The binder covered a largely helical surface of nucleoside 2-deoxyribosyltransferase, spanning a helix near the N-terminus and a patch of helices and strands toward the C-terminus.

Target sequence: MMCCFNTLSTYITMYKEKIKIYLSARISKDAQTYNKKVCSQLESPIEVFLPQEHNPWNINHKKMPKKIVDMDIQAMKESDMCLLLPDYGRDCAYEIGWYSNSQKPIVVFIEAQTEWLRDWMVKGGVNYIITNNKETYWILKEDPILSHKKILHIQNIQDLNTIIKKIYVQNKKLFS

Starting binder sequence: QGVSPEEIAQMLAYARSASKAKGIDLSEEQAQAIVRDFIAANYIFGDPHEEELRREFRERRRR

Predicted structure:
Amino acid sequence: MMCCFNTLSTYITMYKEKIKIYLSARISKDAQTYNKKVCSQLESPIEVFLPQEHNPWNINHKKMPKKIVDMDIQAMKESDMCLLLPDYGRDCAYEIGWYSNSQKPIVVFIEAQTEWLRDWMVKGGVNYIITNNKETYWILKEDPILSHKKILHIQNIQDLNTIIKKIYVQNKKLFS
Amino acid sequence: QGVSPEEIAQMLAYARSASKAKGIDLSEEQAQAIVRDFIAANYIFGDPHEEELRREFRERRRR
Repeated sequence: MMCCFNTLSTYITMYKEKIKIYLSARISKDAQTYNKKVCSQLESPIEVFLPQEHNPWNINHKKMPKKIVDMDIQAMKESDMCLLLPDYGRDCAYEIGWYSNSQKPIVVFIEAQTEWLRDWMVKGGVNYIITNNKETYWILKEDPILSHKKILHIQNIQDLNTIIKKIYVQNKKLFS
Repeated sequence: QGVSPEEIAQMLAYARSASKAKGIDLSEEQAQAIVRDFIAANYIFGDPHEEELRREFRERRRR
């Protein structure tokens, strides 16, 4: 009872403080639709910064590149956690490196194995890998680097909301 | 399954009391959401689920 209620108390604090997530993902047109689908599973008190919503693909992008970079960096600084969706590009790899030197967790959500699993430095930097696919789960458990990380299986994409909140609570207890 | 209505009532009472002690004003909807998230995390993603996955992994390798 005492241990259970201590954890419940941390969930109470989570609802006051909110969970700020920076999304690290590609922003191509097809990726944008997928990114929205994943983030739509996340409910209050989770707040997600999606760089694709703040990075205009308009004629004025030449006037805005520093402002966009500054905005993204500020969002990373304010975040509690990075959510990485694979099929990343070079900007995502930079963001992963930035978070690896922070004390903020990098959480990966992956449905199918992709070529990014070749990148040893990225694998070394991530903290949690969540998949809704059992085949992917077995592959991750056998990976020489990722097998040492926290690998979690969820049956449905909708369960991402619960597991991310659980990860936040576990990490919050380490610093209180 | 495995969480009685009495246990849920106790968790809700705790959430209301502990939030007041922390100076956090929770709505009833928020209190219910907190308890739901706590229950889901402890019963859906706990050690028994991981143990079942490990067993399935070993059986798959035997084939």

The structures were computed, and every effect on binding is a judgment drawn from how a structure predictor rated the interface, not a measurement.

At the start, the binder's first two helices flanked target L8, Y11, I12 and Y15. The end of helix 2 reached target I163 and K166, and helix 3 lay across target K134, Y137 and W138. Each round was built on and compared with the baseline, the best design up to then.

Round 1 combined S19N and A41G, and the predicted effect was neutral. In helix 1, S19 had grazed target I12, while asparagine found no stable partner. In helix 2, A41 had rested on target K166 and hydrogen-bonded to it through the backbone; glycine only brushed that area. New contacts with target I12 and Y15 may have compensated. Neither replacement was kept.

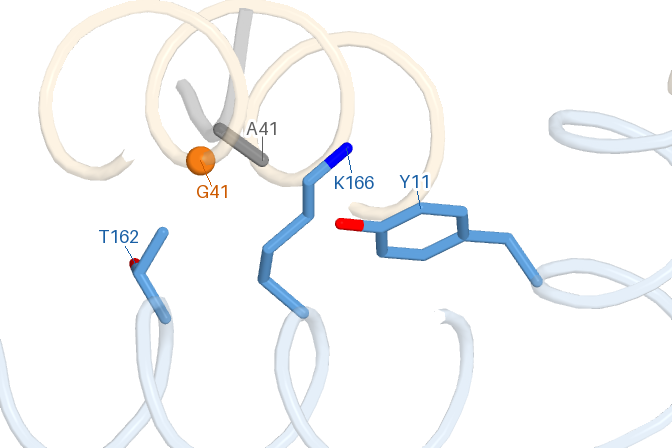
A41G near target Y11, T162 and K166, with the old side chain gray, the new one orange and target residues blue. In every panel, a dashed line is a polar contact in that particular model; the text counts only contacts that most of the models share.

In round 2, A33V ranked level with the baseline and was dropped. Alanine and valine both lay against target Y15 from helix 2, so the extra bulk apparently added little.

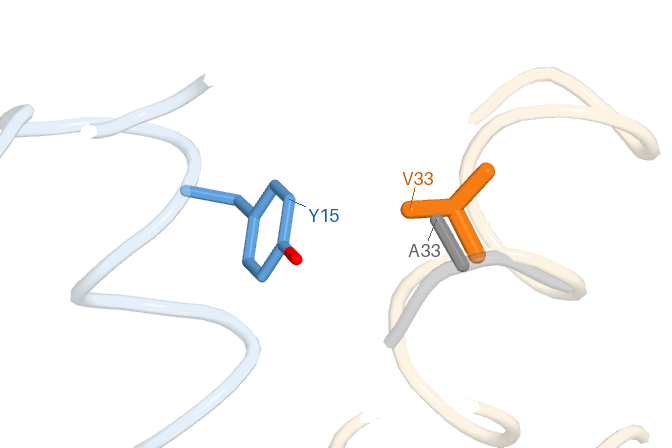
A33V beside target Y15.

R36N, in round 3, also left the ranking about unchanged. Neither side chain at this helix 2 position held a lasting contact with the target, which probably explains why the charge was dispensable. The baseline stayed.

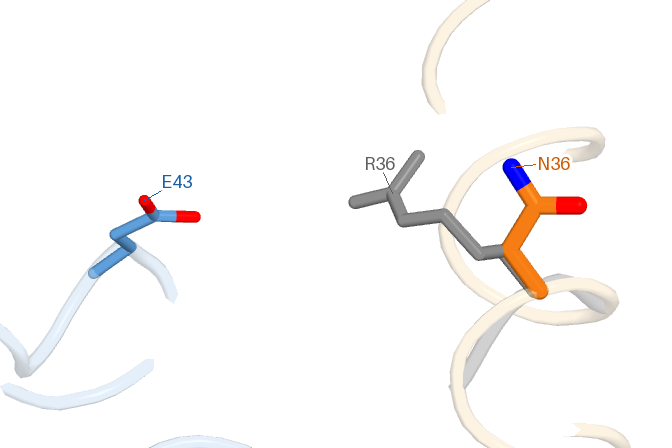
R36N with target E43.

Round 4 introduced A18E, which was computed to be favorable. The helix 1 alanine had hardly reached target I12. Glutamate lay against target I12 and S9 and hydrogen-bonded to S9, and binder A15 also gained contact with I12. A longer side chain with a polar tip plausibly suited this junction of hydrophobic and polar surface. A18E entered the baseline.

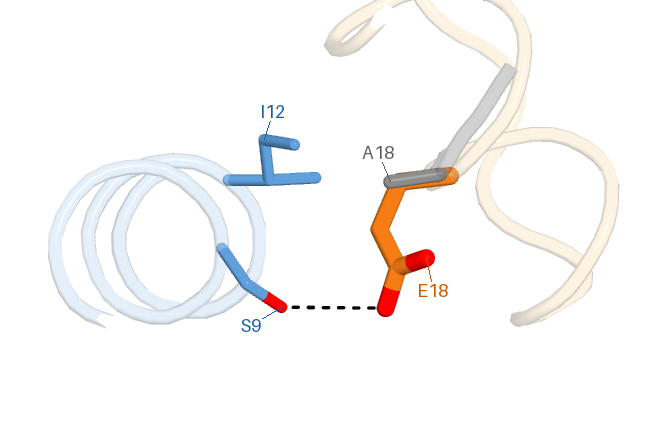
A18E beside target S9 and I12.

Round 5 paired K22Q with I34L and ranked lower. In helix 1, glutamine hydrogen-bonded to target S9 and T13, which the lysine had only skimmed. In helix 2, leucine retained the isoleucine's contacts with target I12 and Y15 but lost Y11. That loss may have mattered, though the pair's effects could not be separated. Both were discarded.

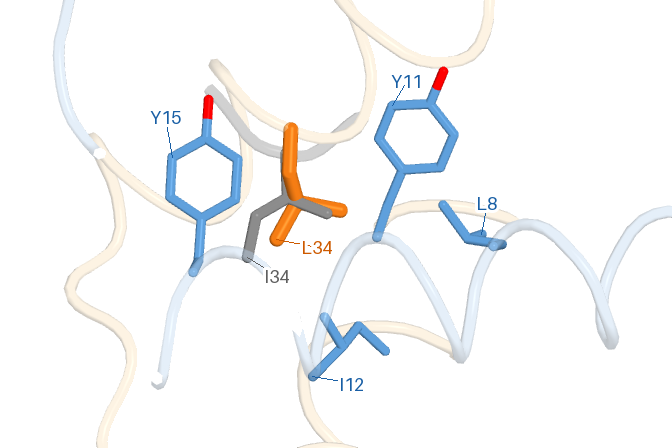
I34L among target L8, Y11, I12 and Y15.

For I44L, in round 6, no real change was predicted. Both isomers sat against target D159 and T162 near the end of helix 2, suggesting that branching mattered little there. Isoleucine remained.

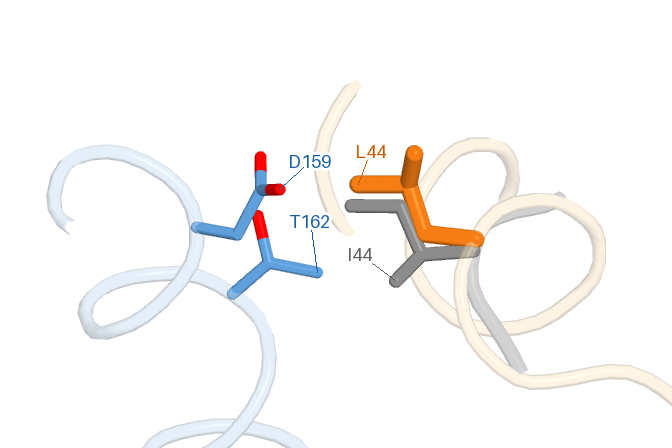
I44L beside target D159 and T162.

Round 7 brought together S19V, K22Q and I34L, with a strongly negative predicted effect. The binder could no longer be placed reliably, so there were no new contacts to interpret. S19V was the only addition to the round 5 pair, and valine's poor fit in helices may have contributed, but it was never tested alone. The set was rejected.

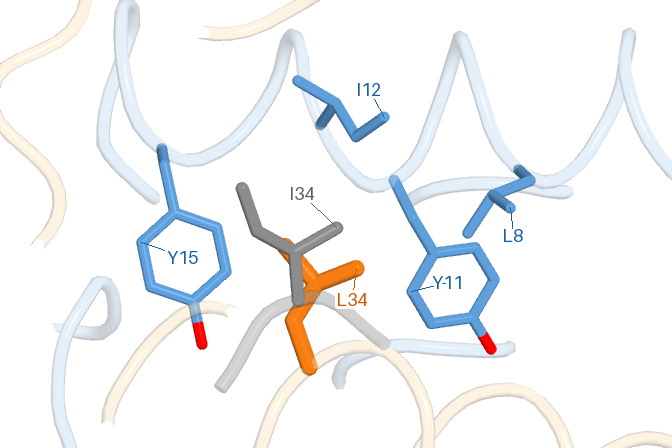
I34L with target L8, Y11, I12 and Y15.

Tested alone in round 8, I34L ranked about even with the baseline and was not adopted. Leucine again lost target Y11 and kept I12 and Y15, while binder Q30 picked up Y15. The missing Y11 contact therefore seemed insufficient to explain round 5.

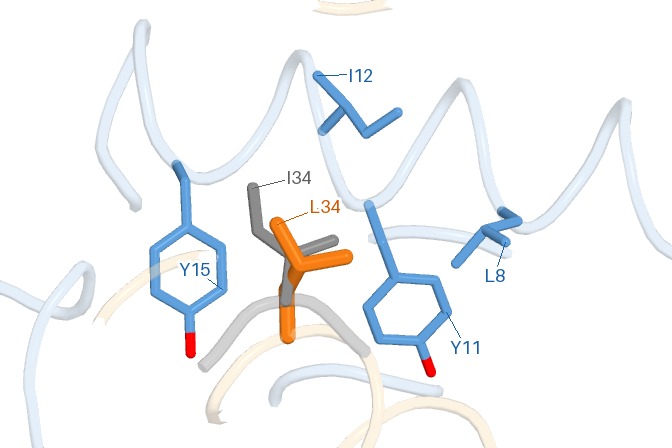
I34L and target L8, Y11, I12 and Y15.

In round 9, A40R and I44L together were computed to be neutral. Where the helix 2 alanine had grazed target T162, arginine formed a salt bridge with target D159. Leucine at 44 lost T162 and only brushed D159. The exposed ion pair may merely have made up for looser packing, and neither replacement was retained.

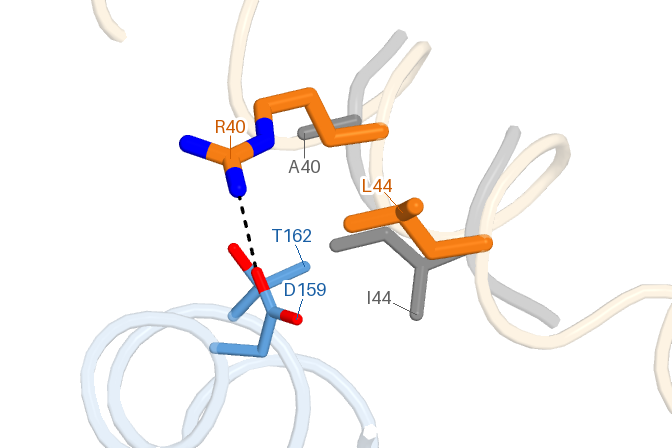
A40R and I44L near target D159 and T162.

Round 10 tried S19F, A33M and F45V, and the design ranked far lower. No dependable placement emerged. Binder S19 and A33 had been small residues beside target I12 and Y15, while F45, in helix 2, had covered target I154, I163 and K166. Crowding at the former sites or loss of the ring could have been responsible. All were abandoned.

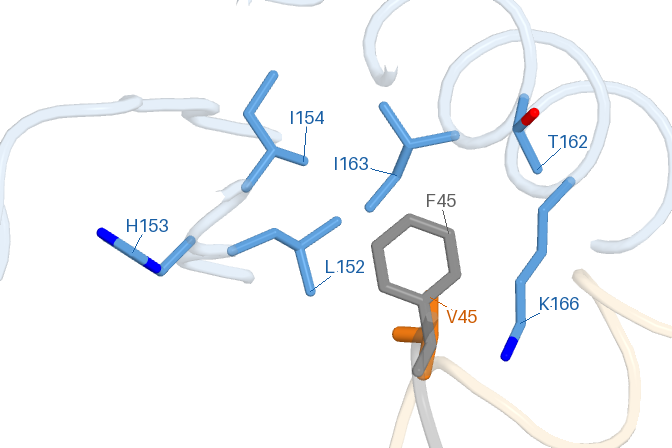
F45V with target L152, H153, I154, T162, I163 and K166.

D37L, in round 11, was computed to be unfavorable. This helix 2 aspartate had made a salt bridge with target K165 and a hydrogen bond with target Y15. Leucine touched target Y11, T162 and K165 but could form neither polar interaction, the likely reason for the decline. Aspartate stayed.

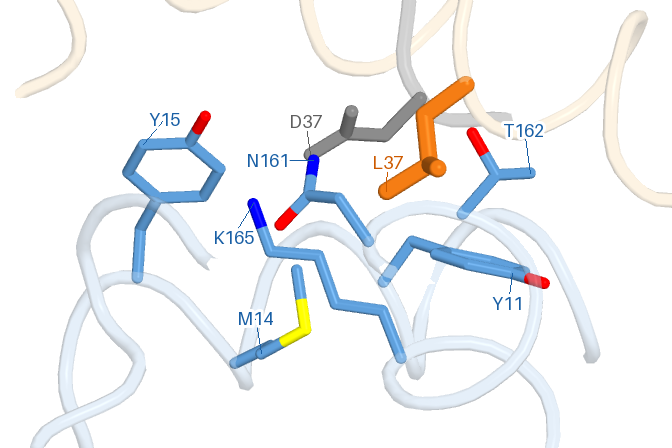
D37L among target Y11, Y15, T162 and K165.

Round 12 combined Y14N and R60N, and the predicted effect was positive. In helix 1, Y14 had hydrogen-bonded to the backbone of target F5 and lain across F5, L8, S9 and I12; asparagine just reached L8. In helix 3, R60 had paired with target E135 and leaned on W138; asparagine held no lasting contact.

The binder shifted, bringing its D37 against target Y15 and its A40 against target T162, while its E18 lost the hydrogen bond to S9. With so much given up, the contacts did not readily explain the gain. Both replacements joined the baseline.

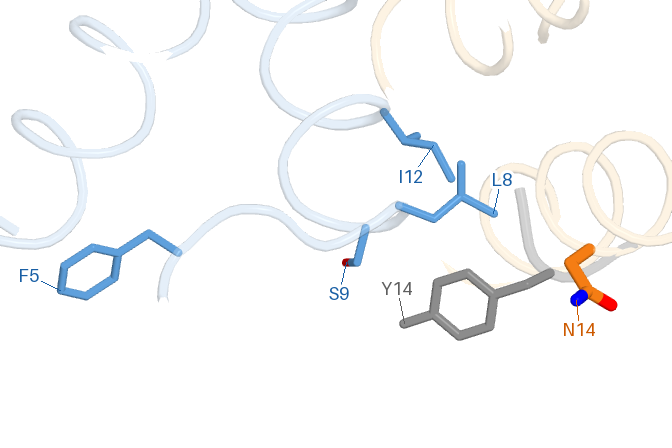
Y14N near target F5, L8, S9 and I12.

With I24V and F57R, round 13 ranked much lower. Valine preserved the contact with target K16 from the loop after helix 1. In helix 3, F57 had no stable partner in this baseline, whereas arginine lay on target W138 and formed a salt bridge with E142. These apparent gains left the drop unexplained, and the pair was set aside.

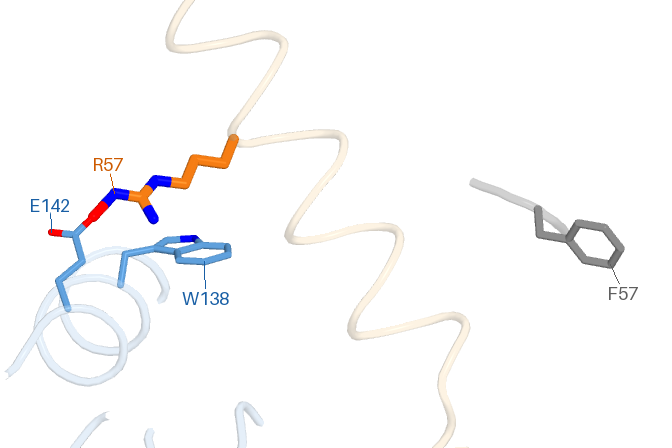
F57R beside target W138 and E142, with the old binder laid onto the new pose.

The replacements in round 14, D37E and F38Y, were computed to be highly unfavorable. Glutamate kept the salt bridge to target K165 and the hydrogen bond to Y15, although it no longer lay against Y15. Next along helix 2, tyrosine contacted target T7, L8 and Y11 as phenylalanine had. The longer acid or added hydroxyl may have fitted poorly, but the contacts gave no clear cause. Neither was kept.

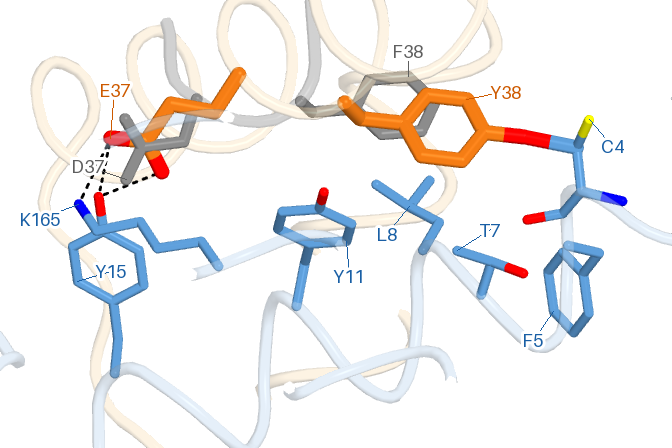
D37E and F38Y near target T7, L8, Y11, Y15 and K165.

Round 15 repeated D37L on the newer baseline, where its predicted effect was strongly negative. No credible pose was found. As in round 11, the carboxylate that engaged target Y15 and K165 was gone, and it may have mattered more once binder Y14 and R60 had been replaced. D37 was retained.

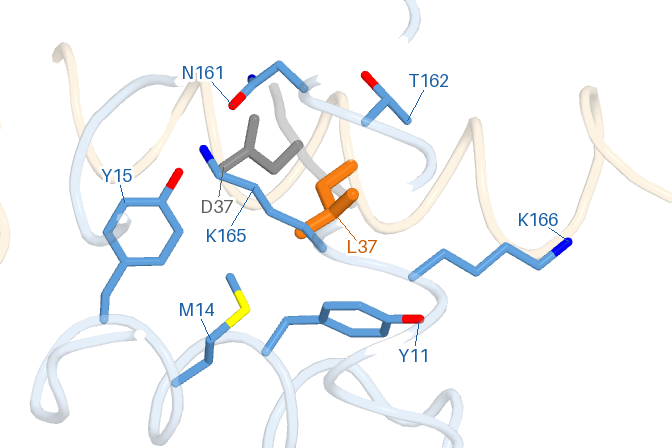
D37L with target Y11, Y15, T162 and K165.

Round 16 made A15V, F38L and P48E, and the design ranked far higher. In helix 1, alanine had rested on target L8, while valine lightly touched L8 and I12. Leucine at 38 kept target Y11 but gave up T7 and L8. In helix 3, proline had contacted target Y137, and glutamate had no stable partner.

The binder moved again. Its E18 settled against target S9 and I12 and its I24 against I12, while its D37 lost the hydrogen bond to Y15. A smaller residue at 38 or removal of the proline may have allowed better seating, but no replacement could be credited alone. All three were carried forward.

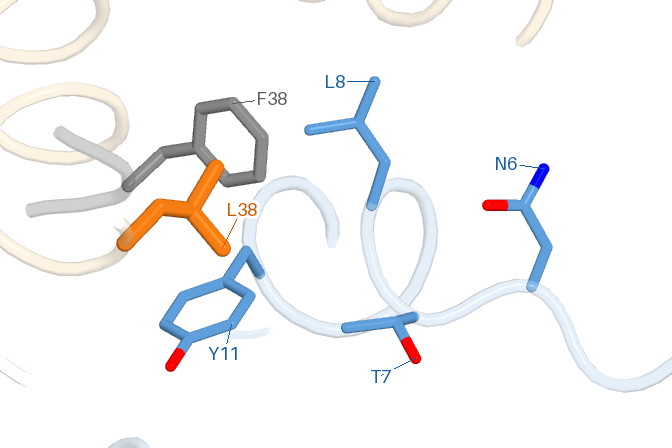
F38L near target N6, T7, L8 and Y11.

In round 17, A31I with I34L had a negative predicted effect. Position 31 in helix 2 stayed clear of the target, and leucine at 34 kept Y11, I12 and Y15 of the target. The contacts did not account for the decline, and the baseline stood.

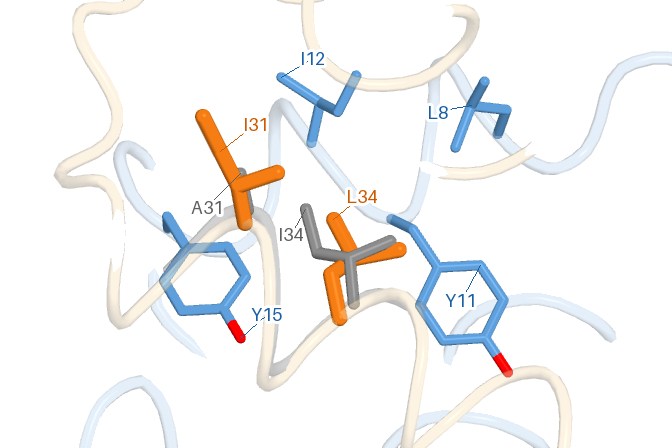
I34L, made together with A31I, near target L8, Y11, I12 and Y15.

K22Q alone, in round 18, ranked about the same and was not taken up. Glutamine preserved the lysine's hydrogen bond to target S9, though it no longer lay against that residue. A positive charge seemed unnecessary here.

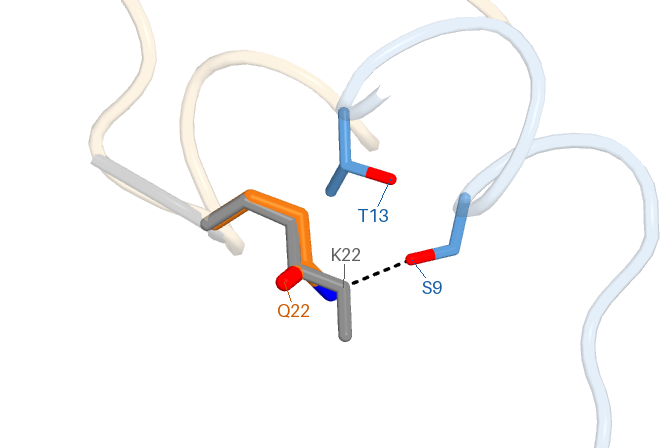
K22Q beside target S9 and T13.

Round 19 joined K22Q, D37L and L38F and was computed to be very unfavorable. Glutamine hydrogen-bonded to target S9 and T13, and phenylalanine spread from target Y11 to M2, C4, T7 and L8. Leucine at 37, however, forfeited the salt bridge to target K165 and a hydrogen bond to T162. Binder L26 and Q30 also left target Y15. Earlier rounds made D37L a likely contributor, though the restored ring may have shared the blame. None was kept.

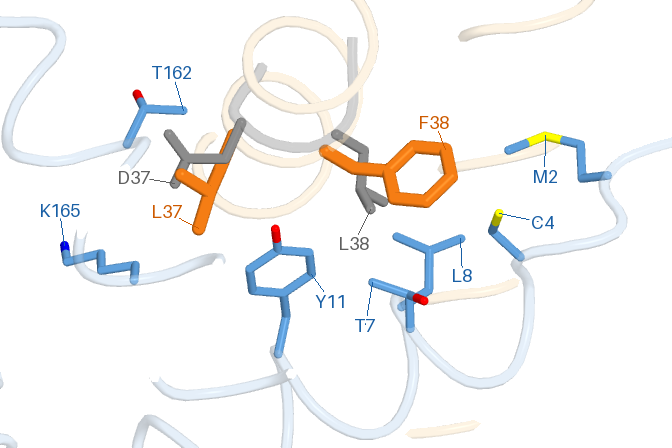
D37L and L38F near target M2, C4, T7, L8, Y11, T162 and K165.

The best design was that of round 16, carrying Y14N, A15V, A18E, F38L, P48E and R60N. It ranked far above the start, with a confidently predicted interface.

Final binder sequence: QGVSPEEIAQMLANVRSESKAKGIDLSEEQAQAIVRDLIAANYIFGDEHEEELRREFRENRRR

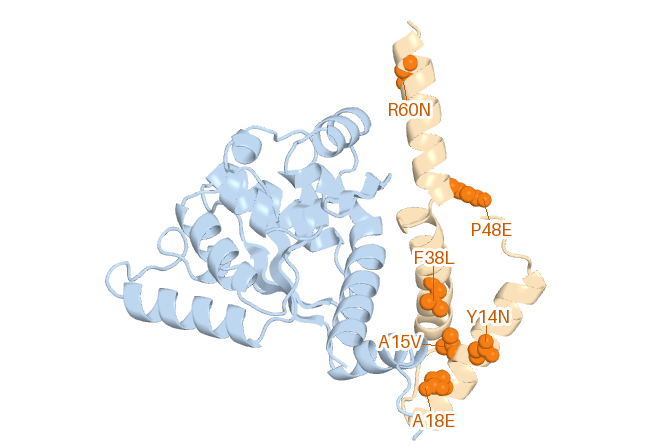
The final complex, with the target pale blue, the binder pale orange and side chains that differ from the start as orange spheres.

On the target's N-terminal helix, the predictions favored aliphatic side chains at binder positions 24, 26, 34 and 38 around Y11, I12 and Y15. Beside them, they favored glutamate at 18 reaching target S9 and I12, and accepted either lysine or glutamine at 22 for a hydrogen bond to S9. The clearest preference was for aspartate at 37, paired with target K165.

In the final model, hydrophobic binder I44 and F45 covered target L152 and I163. In helix 3, binder L53 and F57 lay on target Y137 and W138 respectively, flanked by salt bridges from binder E50 and E56 to target K141 and K134. These contacts were not tested individually in that pose.

The predictions argued against leucine at 37 and, less certainly because they came in combinations, against aromatic rings at 38, hydrophobic replacements at 19, valine at 45 and arginine at 57. Extra hydrogen bonds or salt bridges did not by themselves guarantee a better predicted interface.